The target is an SRPBCC family protein from a Bacteroidota bacterium.

Target sequence: MRNLAEETILLPISIKKVYSLLSNLKNYKKLLKKHTKEWKFDGDVCSFIYDGSTFTQLKMYENKLNEKIVVGTFGNNSVDFDMELLFFDLGKEGTNFKMIIKADMNPIMASMASSAMEELQKHFIQGLKKELGLPSEEEKK

Starting minibinder sequence: GPRMRRIAELERMIKALLKKYFSLNRLAKVTAQQIREGGGKNEAELMRILRSAKAKMEITFNRMVKLYKELEALKAQ

The predicted pose of the binder on its target:
Amino acid sequence: MRNLAEETILLPISIKKVYSLLSNLKNYKKLLKKHTKEWKFDGDVCSFIYDGSTFTQLKMYENKLNEKIVVGTFGNNSVDFDMELLFFDLGKEGTNFKMIIKADMNPIMASMASSAMEELQKHFIQGLKKELGLPSEEEKK
Amino acid sequence: GPRMRRIAELERMIKALLKKYFSLNRLAKVTAQQIREGGGKNEAELMRILRSAKAKMEITFNRMVKLYKELEALKAQ
Repeated sequence: MRNLAEETILLPISIKKVYSLLSNLKNYKKLLKKHTKEWKFDGDVCSFIYDGSTFTQLKMYENKLNEKIVVGTFGNNSVDFDMELLFFDLGKEGTNFKMIIKADMNPIMASMASSAMEELQKHFIQGLKKELGLPSEEEKK
Repeated sequence: GPRMRRIAELERMIKALLKKYFSLNRLAKVTAQQIREGGGKNEAELMRILRSAKAKMEITFNRMVKLYKELEALKAQ
């Protein structure tokens, strides 16, 4: 597994609120609303079309209270990846949130795909900030 | 300028080819699963689809590599 994208941000929001939002896959639709369509939820699995054409099906594989979430692709996907979400409690200053997108790709493919995964990560974090009521930079047309 | 315009064009082309490559990848995976589970039903047609998807993936990948090399050369200027 290679790290294709990694970002760490400070959220001035309690760790309980940040974790609670991200521990429910149904909330991910709101985070990626601008870039996805045809969402379906079936038990502990969700699916959608990303960026017009990329079928993605996700499952939550790890869920450690206020510490770590792992969401990864499940079944036959256009591309397979894991998202690691890490939470560190900063008390009154809020939450240190880290997101890592990992994939099993050869170095050449990884180099070409990193930009796309960084874009997915940017969209996810922008959606997260919006859902938490925080300022975020909208993607320009 | 012309250099920055070409960089933006290459980035757009590579993104489109990545989407195509990944769409074909899923088609190959789904088709392979159908062959495994189908007990011979429509196997000749399914094998043709699988081979075509794999061939198109190779062509798409080679094209992406060529464009990516041009992009990296322009960024190094």

Every structure and outcome here is computed, and none has been checked by experiment.

What happens with glutamate in place of Phe22, on the binder's first helix? The swap is predicted to impair binding severely. Phe22 rests against the target's Ser78, Val79, Met105 and Met109, whereas the candidate cannot be placed reliably on the target. This largely greasy patch probably offers a charged group little in return for shedding its water.

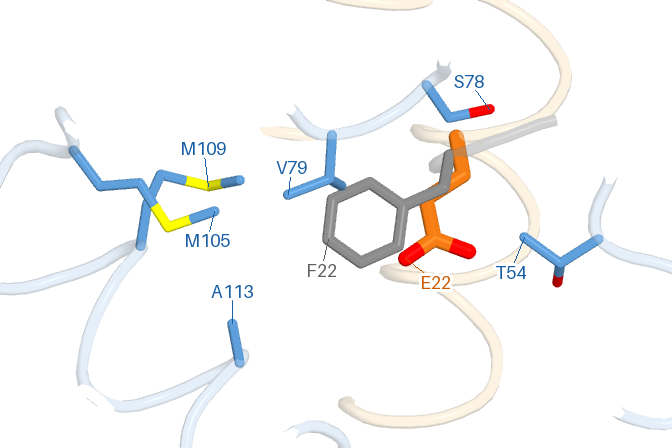
Glutamate in place of Phe22 near target Val79, Met105 and Met109, with the old side chain gray, the new one orange and target residues blue. In every panel, a dashed line is a polar contact in that particular model; the description keeps to bonds found in a majority of the models.

How does a candidate fare with methionine in place of Tyr21 and lysine in place of Ser23? Together they are predicted to impair binding. Tyr21 leans on target Met109 and Ser23 grazes Ser78, but the new complex is too uncertain to inspect. Either the lost ring or the added charge could be responsible.

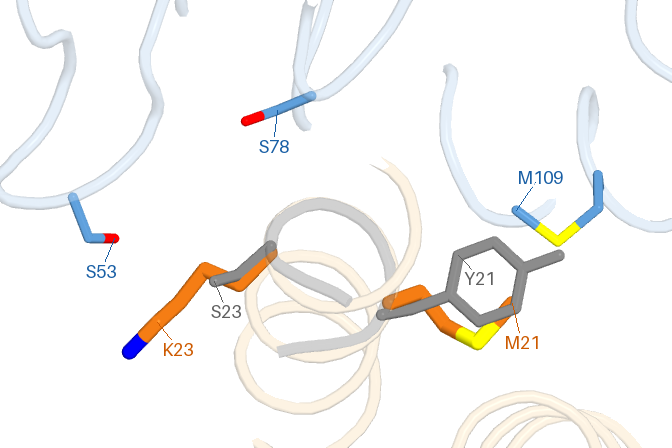
Methionine in place of Tyr21 and lysine in place of Ser23, with target Ser53, Ser78 and Met109.

What about tryptophan in place of Phe61, on the second helix? Predicted binding is essentially unchanged. Both rings cover target Ile108, Met109 and Met112. The binder's Ile14 also reaches Met112 and its Tyr68 gains a hydrogen bond to Ser111, to no clear benefit. The starting design remains the running best.

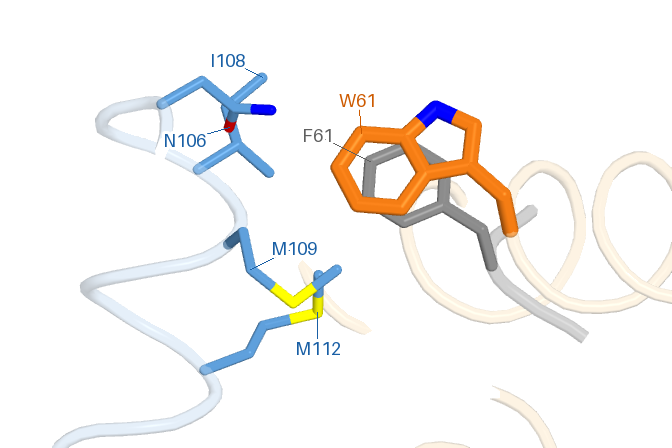
Tryptophan in place of Phe61, beside target Ile108, Met109 and Met112.

What follows from methionine in place of Phe22 and asparagine in place of Arg26? The pair is predicted to impair binding greatly. Besides Phe22's ring, it removes an arginine that lies along target Phe55, Asn76, Asn77 and Ser78 and hydrogen-bonds to Asn76's backbone. No dependable arrangement emerges. Both replacements may cover too little surface, though their effects cannot be separated.

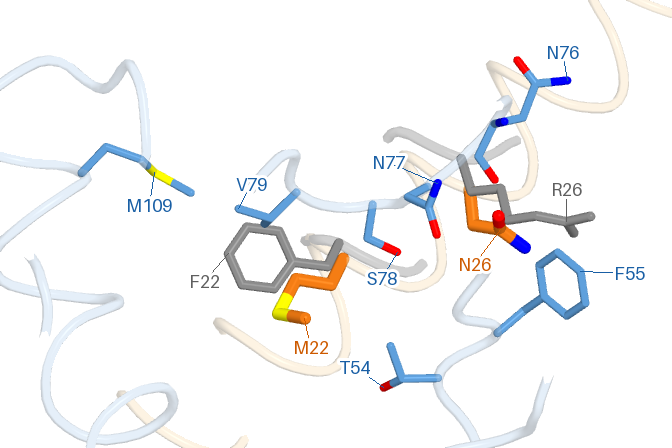
Methionine in place of Phe22 and asparagine in place of Arg26, near target Phe55, Asn76, Val79 and Met109.

How does tyrosine in place of Arg26 do alongside tryptophan in place of Phe61? This candidate is predicted to improve binding and becomes the running best. Tyr26 keeps arginine's target neighbors without the backbone hydrogen bond, and Trp61 behaves as before. The binder's Lys15 loses its salt bridge to Asp51, and its Phe22 leaves Met105. Since Trp61 alone is neutral, tyrosine probably makes the difference, perhaps by laying a rigid, flat face against Phe55 and the adjoining loop.

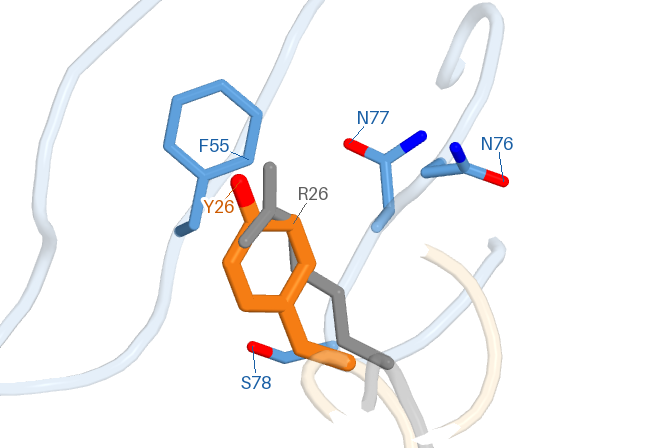
Tyrosine in place of Arg26, with target Phe55, Asn76, Asn77 and Ser78.

What comes of valine in place of Leu18 and tryptophan in place of Tyr21, both on the first helix? They are predicted to impair binding. Leu18 only brushes target Met109, Met112 and Ala113, while Val18 settles against the latter two, and Trp21 keeps tyrosine's contact with Met109. Binder Phe22 regains Met105 and binder Met64 reaches Met109, but Tyr68's hydrogen bond to target Ser111 disappears. These mixed changes do not clearly explain the decline, though valine is generally less comfortable in a helix than leucine.

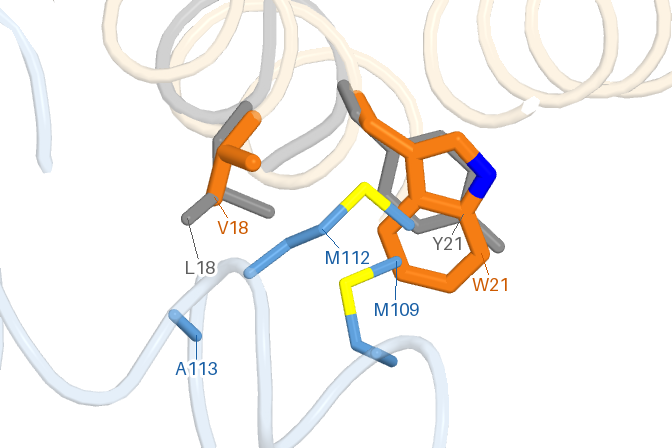
Valine in place of Leu18 and tryptophan in place of Tyr21, near target Met109, Met112 and Ala113.

What is the effect of lysine in place of Glu11 with tryptophan in place of Phe22? The candidate is predicted to improve binding greatly, and both swaps enter the running best. Neither residue at position 11 touches the target consistently. Trp22 keeps target Ser78 and Val79 and trades Met109 for Ala113 and Ala116, whose small side chains plausibly leave room for a broad ring. That suggests a better-filled hollow, although tryptophan is not tested alone and lysine's charge could contribute.

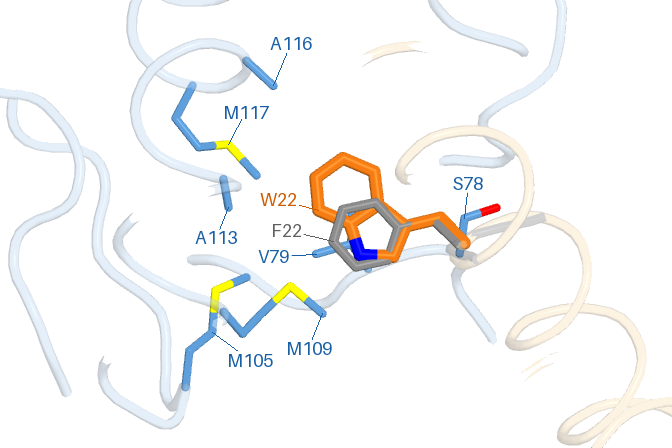
Tryptophan in place of Phe22, among target Ser78, Val79, Met109, Ala113 and Ala116.

How do methionine in place of Leu18 and tryptophan in place of Tyr26 work out? Binding is predicted to be heavily impaired. In the running best, Leu18 touches target Met109 and Ala113, whereas Met18 touches Met112 and Ala113. Trp26 has the same partners as tyrosine. The contacts do little to explain so large a drop, which could come from either swap.

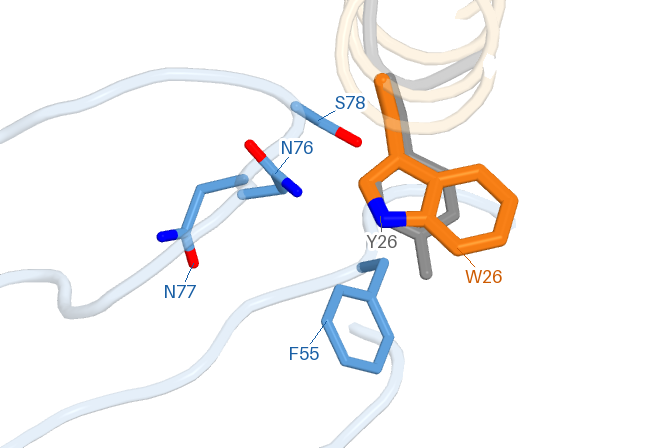
Tryptophan in place of Tyr26, beside target Phe55, Asn76, Asn77 and Ser78.

What does proline in place of Ala44 do in the second helix? It leaves predicted binding about the same, and Ala44 stays. Neither residue makes lasting contact with the target. Proline often disrupts helices, but the model appears to accommodate it here.

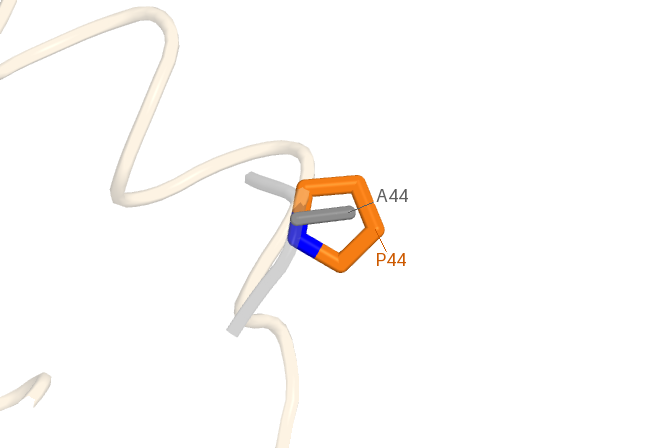
Proline in place of Ala44, with no target residue close enough to draw.

What results from phenylalanine in place of Lys15 and valine in place of Leu18? The swaps are predicted to impair binding sharply. Position 15 exchanges a salt bridge with target Glu119 for contact with Ala116, and position 18 moves from Met109 and Ala113 to Met112. Binder Trp22 and Met64 pick up Met117 and Met109 respectively, but binder Lys19 loses its close fit and backbone hydrogen bond with target Asp51. Weaker polar anchoring could matter, as could replacing Leu18, which again accompanies a decline.

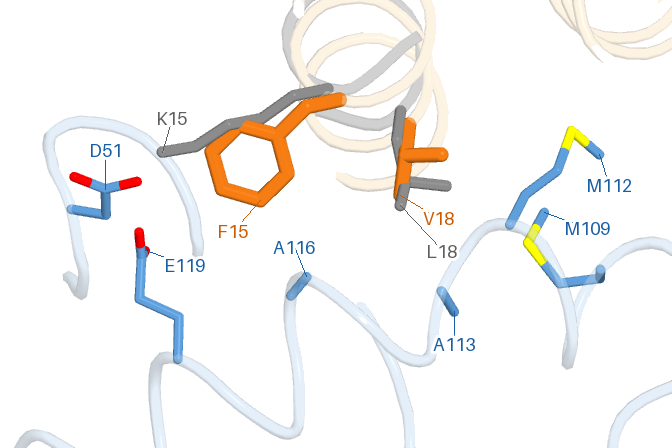
Phenylalanine in place of Lys15 and valine in place of Leu18, near target Asp51, Met112, Ala116 and Glu119.

And leucine in place of Ser23, on the first helix? This swap is predicted to improve binding and joins the running best. Serine only skims target Ser53 and Ser78, while leucine reaches Phe55, and the binder's Tyr68 adds a contact with Ile108. Covering an aromatic ring with a hydrophobic side chain is the likely benefit, one that the earlier lysine would be less suited to provide.

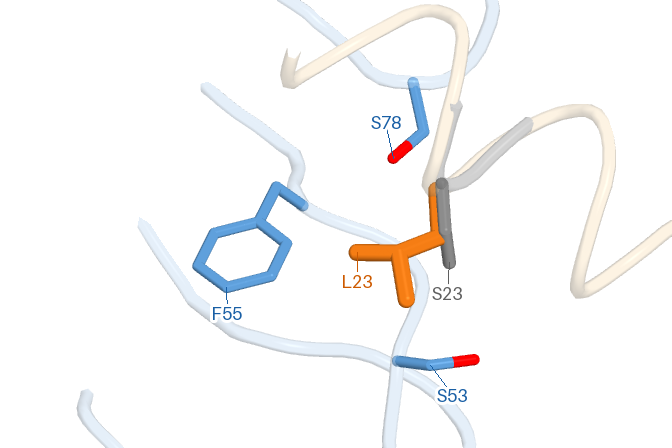
Leucine in place of Ser23, with target Ser53, Phe55 and Ser78.

What happens with alanine in place of Lys15? There is no appreciable change in predicted binding, so lysine is retained. The salt bridge to target Glu119 vanishes, and binder Lys19 sits less snugly against Asp51. The bridge thus seems dispensable, perhaps because water competes for both charges. Its loss alone is unlikely to explain the earlier result with Phe15 and Val18.

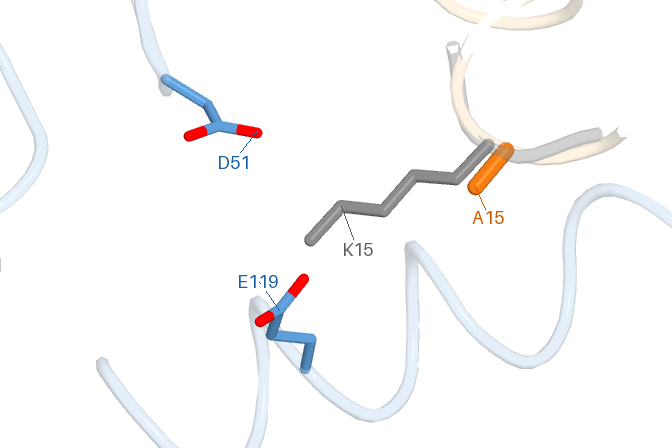
Alanine in place of Lys15, near target Asp51 and Glu119.

How does leucine in place of Met64 fare on the second helix? Predicted binding holds level, and methionine stays. Either side chain rests on target Met112. The binder's Leu18 gains Met112 and its Trp22 gains Met109, while Lys19 loosens against Asp51. A hydrophobic residue of similar size apparently does the same job.

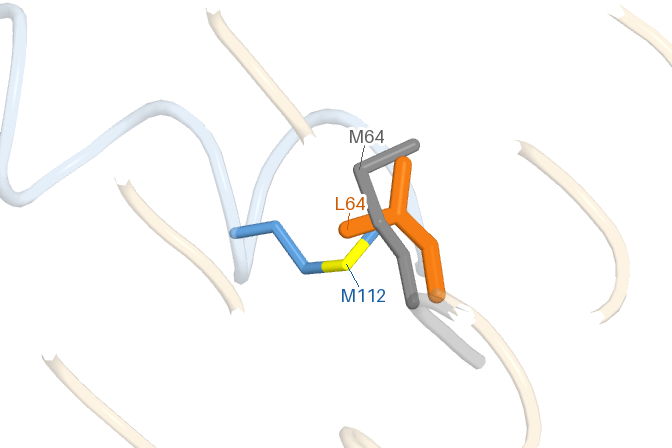
Leucine in place of Met64, beside target Met112.

What about phenylalanine in place of Met64? It is predicted to impair binding drastically. The binder adopts a different position on the target, with Phe64 against Phe88 instead of Met112. Since methionine and leucine both fit, the bulkier, stiffer ring probably cannot be housed in the original interface.

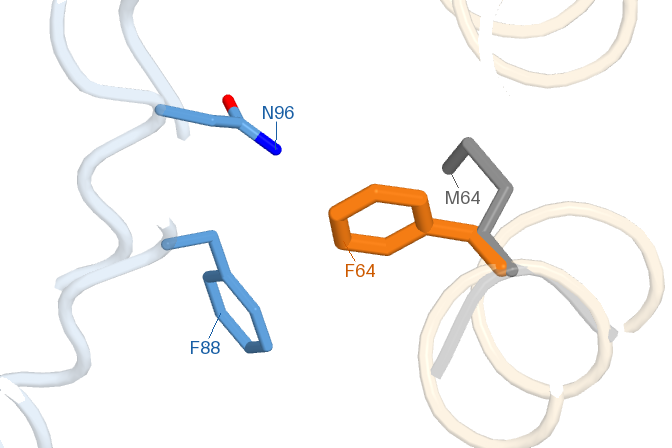
Phenylalanine in place of Met64 near target Phe88 and Asn96, with the old binder laid onto the new pose.

What do aspartate in place of Glu37 and arginine in place of Glu43 bring? Predicted binding stays much as it was, and neither is kept. These positions, one on each helix, have no sustained target contact before or after, which probably explains why even a charge reversal goes unnoticed.

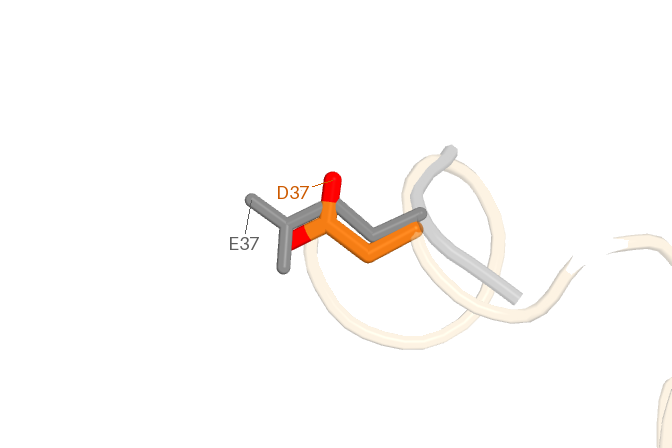
Aspartate in place of Glu37, with no target residue near enough to show.

How does the binder respond to methionine in place of Tyr26 and serine in place of Lys29? The combination is predicted to impair binding profoundly. It removes the ring beside target Phe55, along with a lysine that lies against Asn76, hydrogen-bonds to Asn77's backbone and forms a salt bridge with Asp80. The candidate has no trustworthy placement. Serine is too short to reproduce those links, so the grip on this loop may be lost, but neither swap can be singled out.

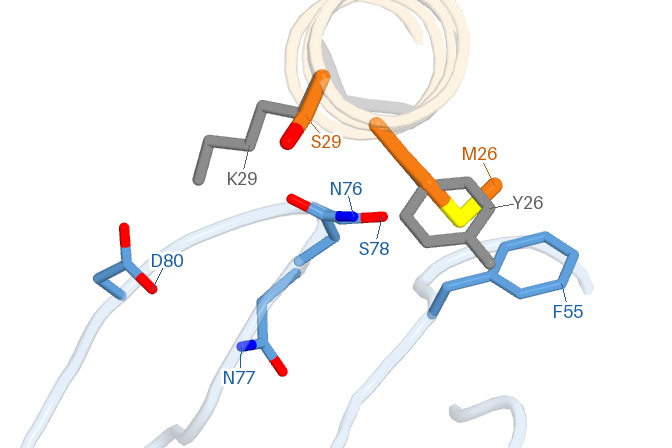
Methionine in place of Tyr26 and serine in place of Lys29, laid onto the earlier design's pose near target Phe55, Asn76, Asn77 and Asp80.

What is the outcome of arginine in place of Glu43 with proline in place of Ala44? The pair makes no real difference to predicted binding and is not adopted. Old and new residues alike lack steady target contacts, consistent with the earlier neutral results at both positions.

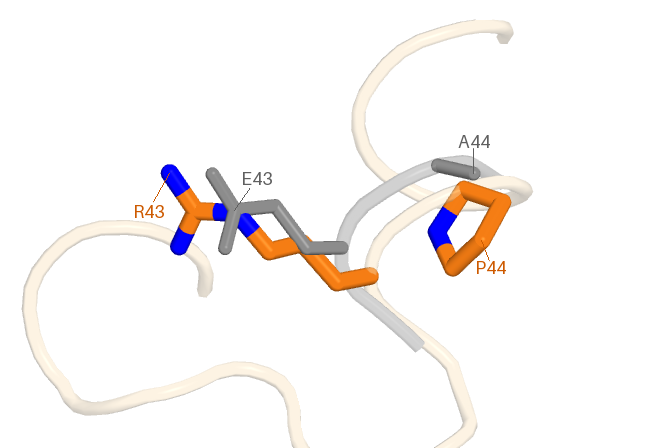
Arginine in place of Glu43 and proline in place of Ala44, with no target residue within drawing range.

The best design overall carries Lys11, Trp22, Leu23, Tyr26 and Trp61. It has a confidently modelled interface and is predicted to improve binding greatly over the start.

Final sequence: GPRMRRIAELKRMIKALLKKYWLLNYLAKVTAQQIREGGGKNEAELMRILRSAKAKMEITWNRMVKLYKELEALKAQ

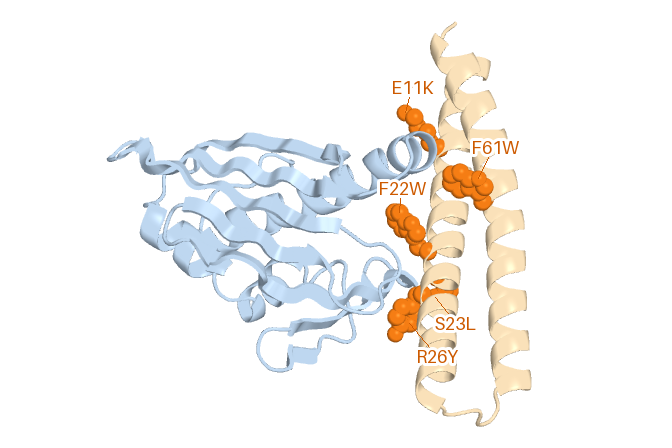
The whole final complex, with the target pale blue, the binder pale orange and side chains that differ from the start as orange spheres.

The predictions favor a hydrophobic center on the binder's first helix: tryptophan at 22 against target Val79, Ala113 and Ala116, leucine at 23 against Phe55, and tyrosine at 26 between Phe55 and the Asn76 loop. Around it, the binder's Lys19 pairs with target Asp51, while its Asn25, Lys29 and Gln33 hydrogen-bond to that loop. Binder Leu18 and Tyr21, both beside target Met109, are worth keeping, though the evidence for them and for Lys29 comes only from paired swaps.

On the second helix, the predictions favor covering the target's Ile108, Met109 and Met112 with phenylalanine or tryptophan at 61 and methionine or leucine at 64, with Tyr68 alongside. The clearest things to avoid are a negative charge at 22 and phenylalanine at 64, and giving up the rings at 22 and 26 also looks risky. The Lys15 salt bridge appears optional, and positions 37, 43 and 44 offer little predicted gain.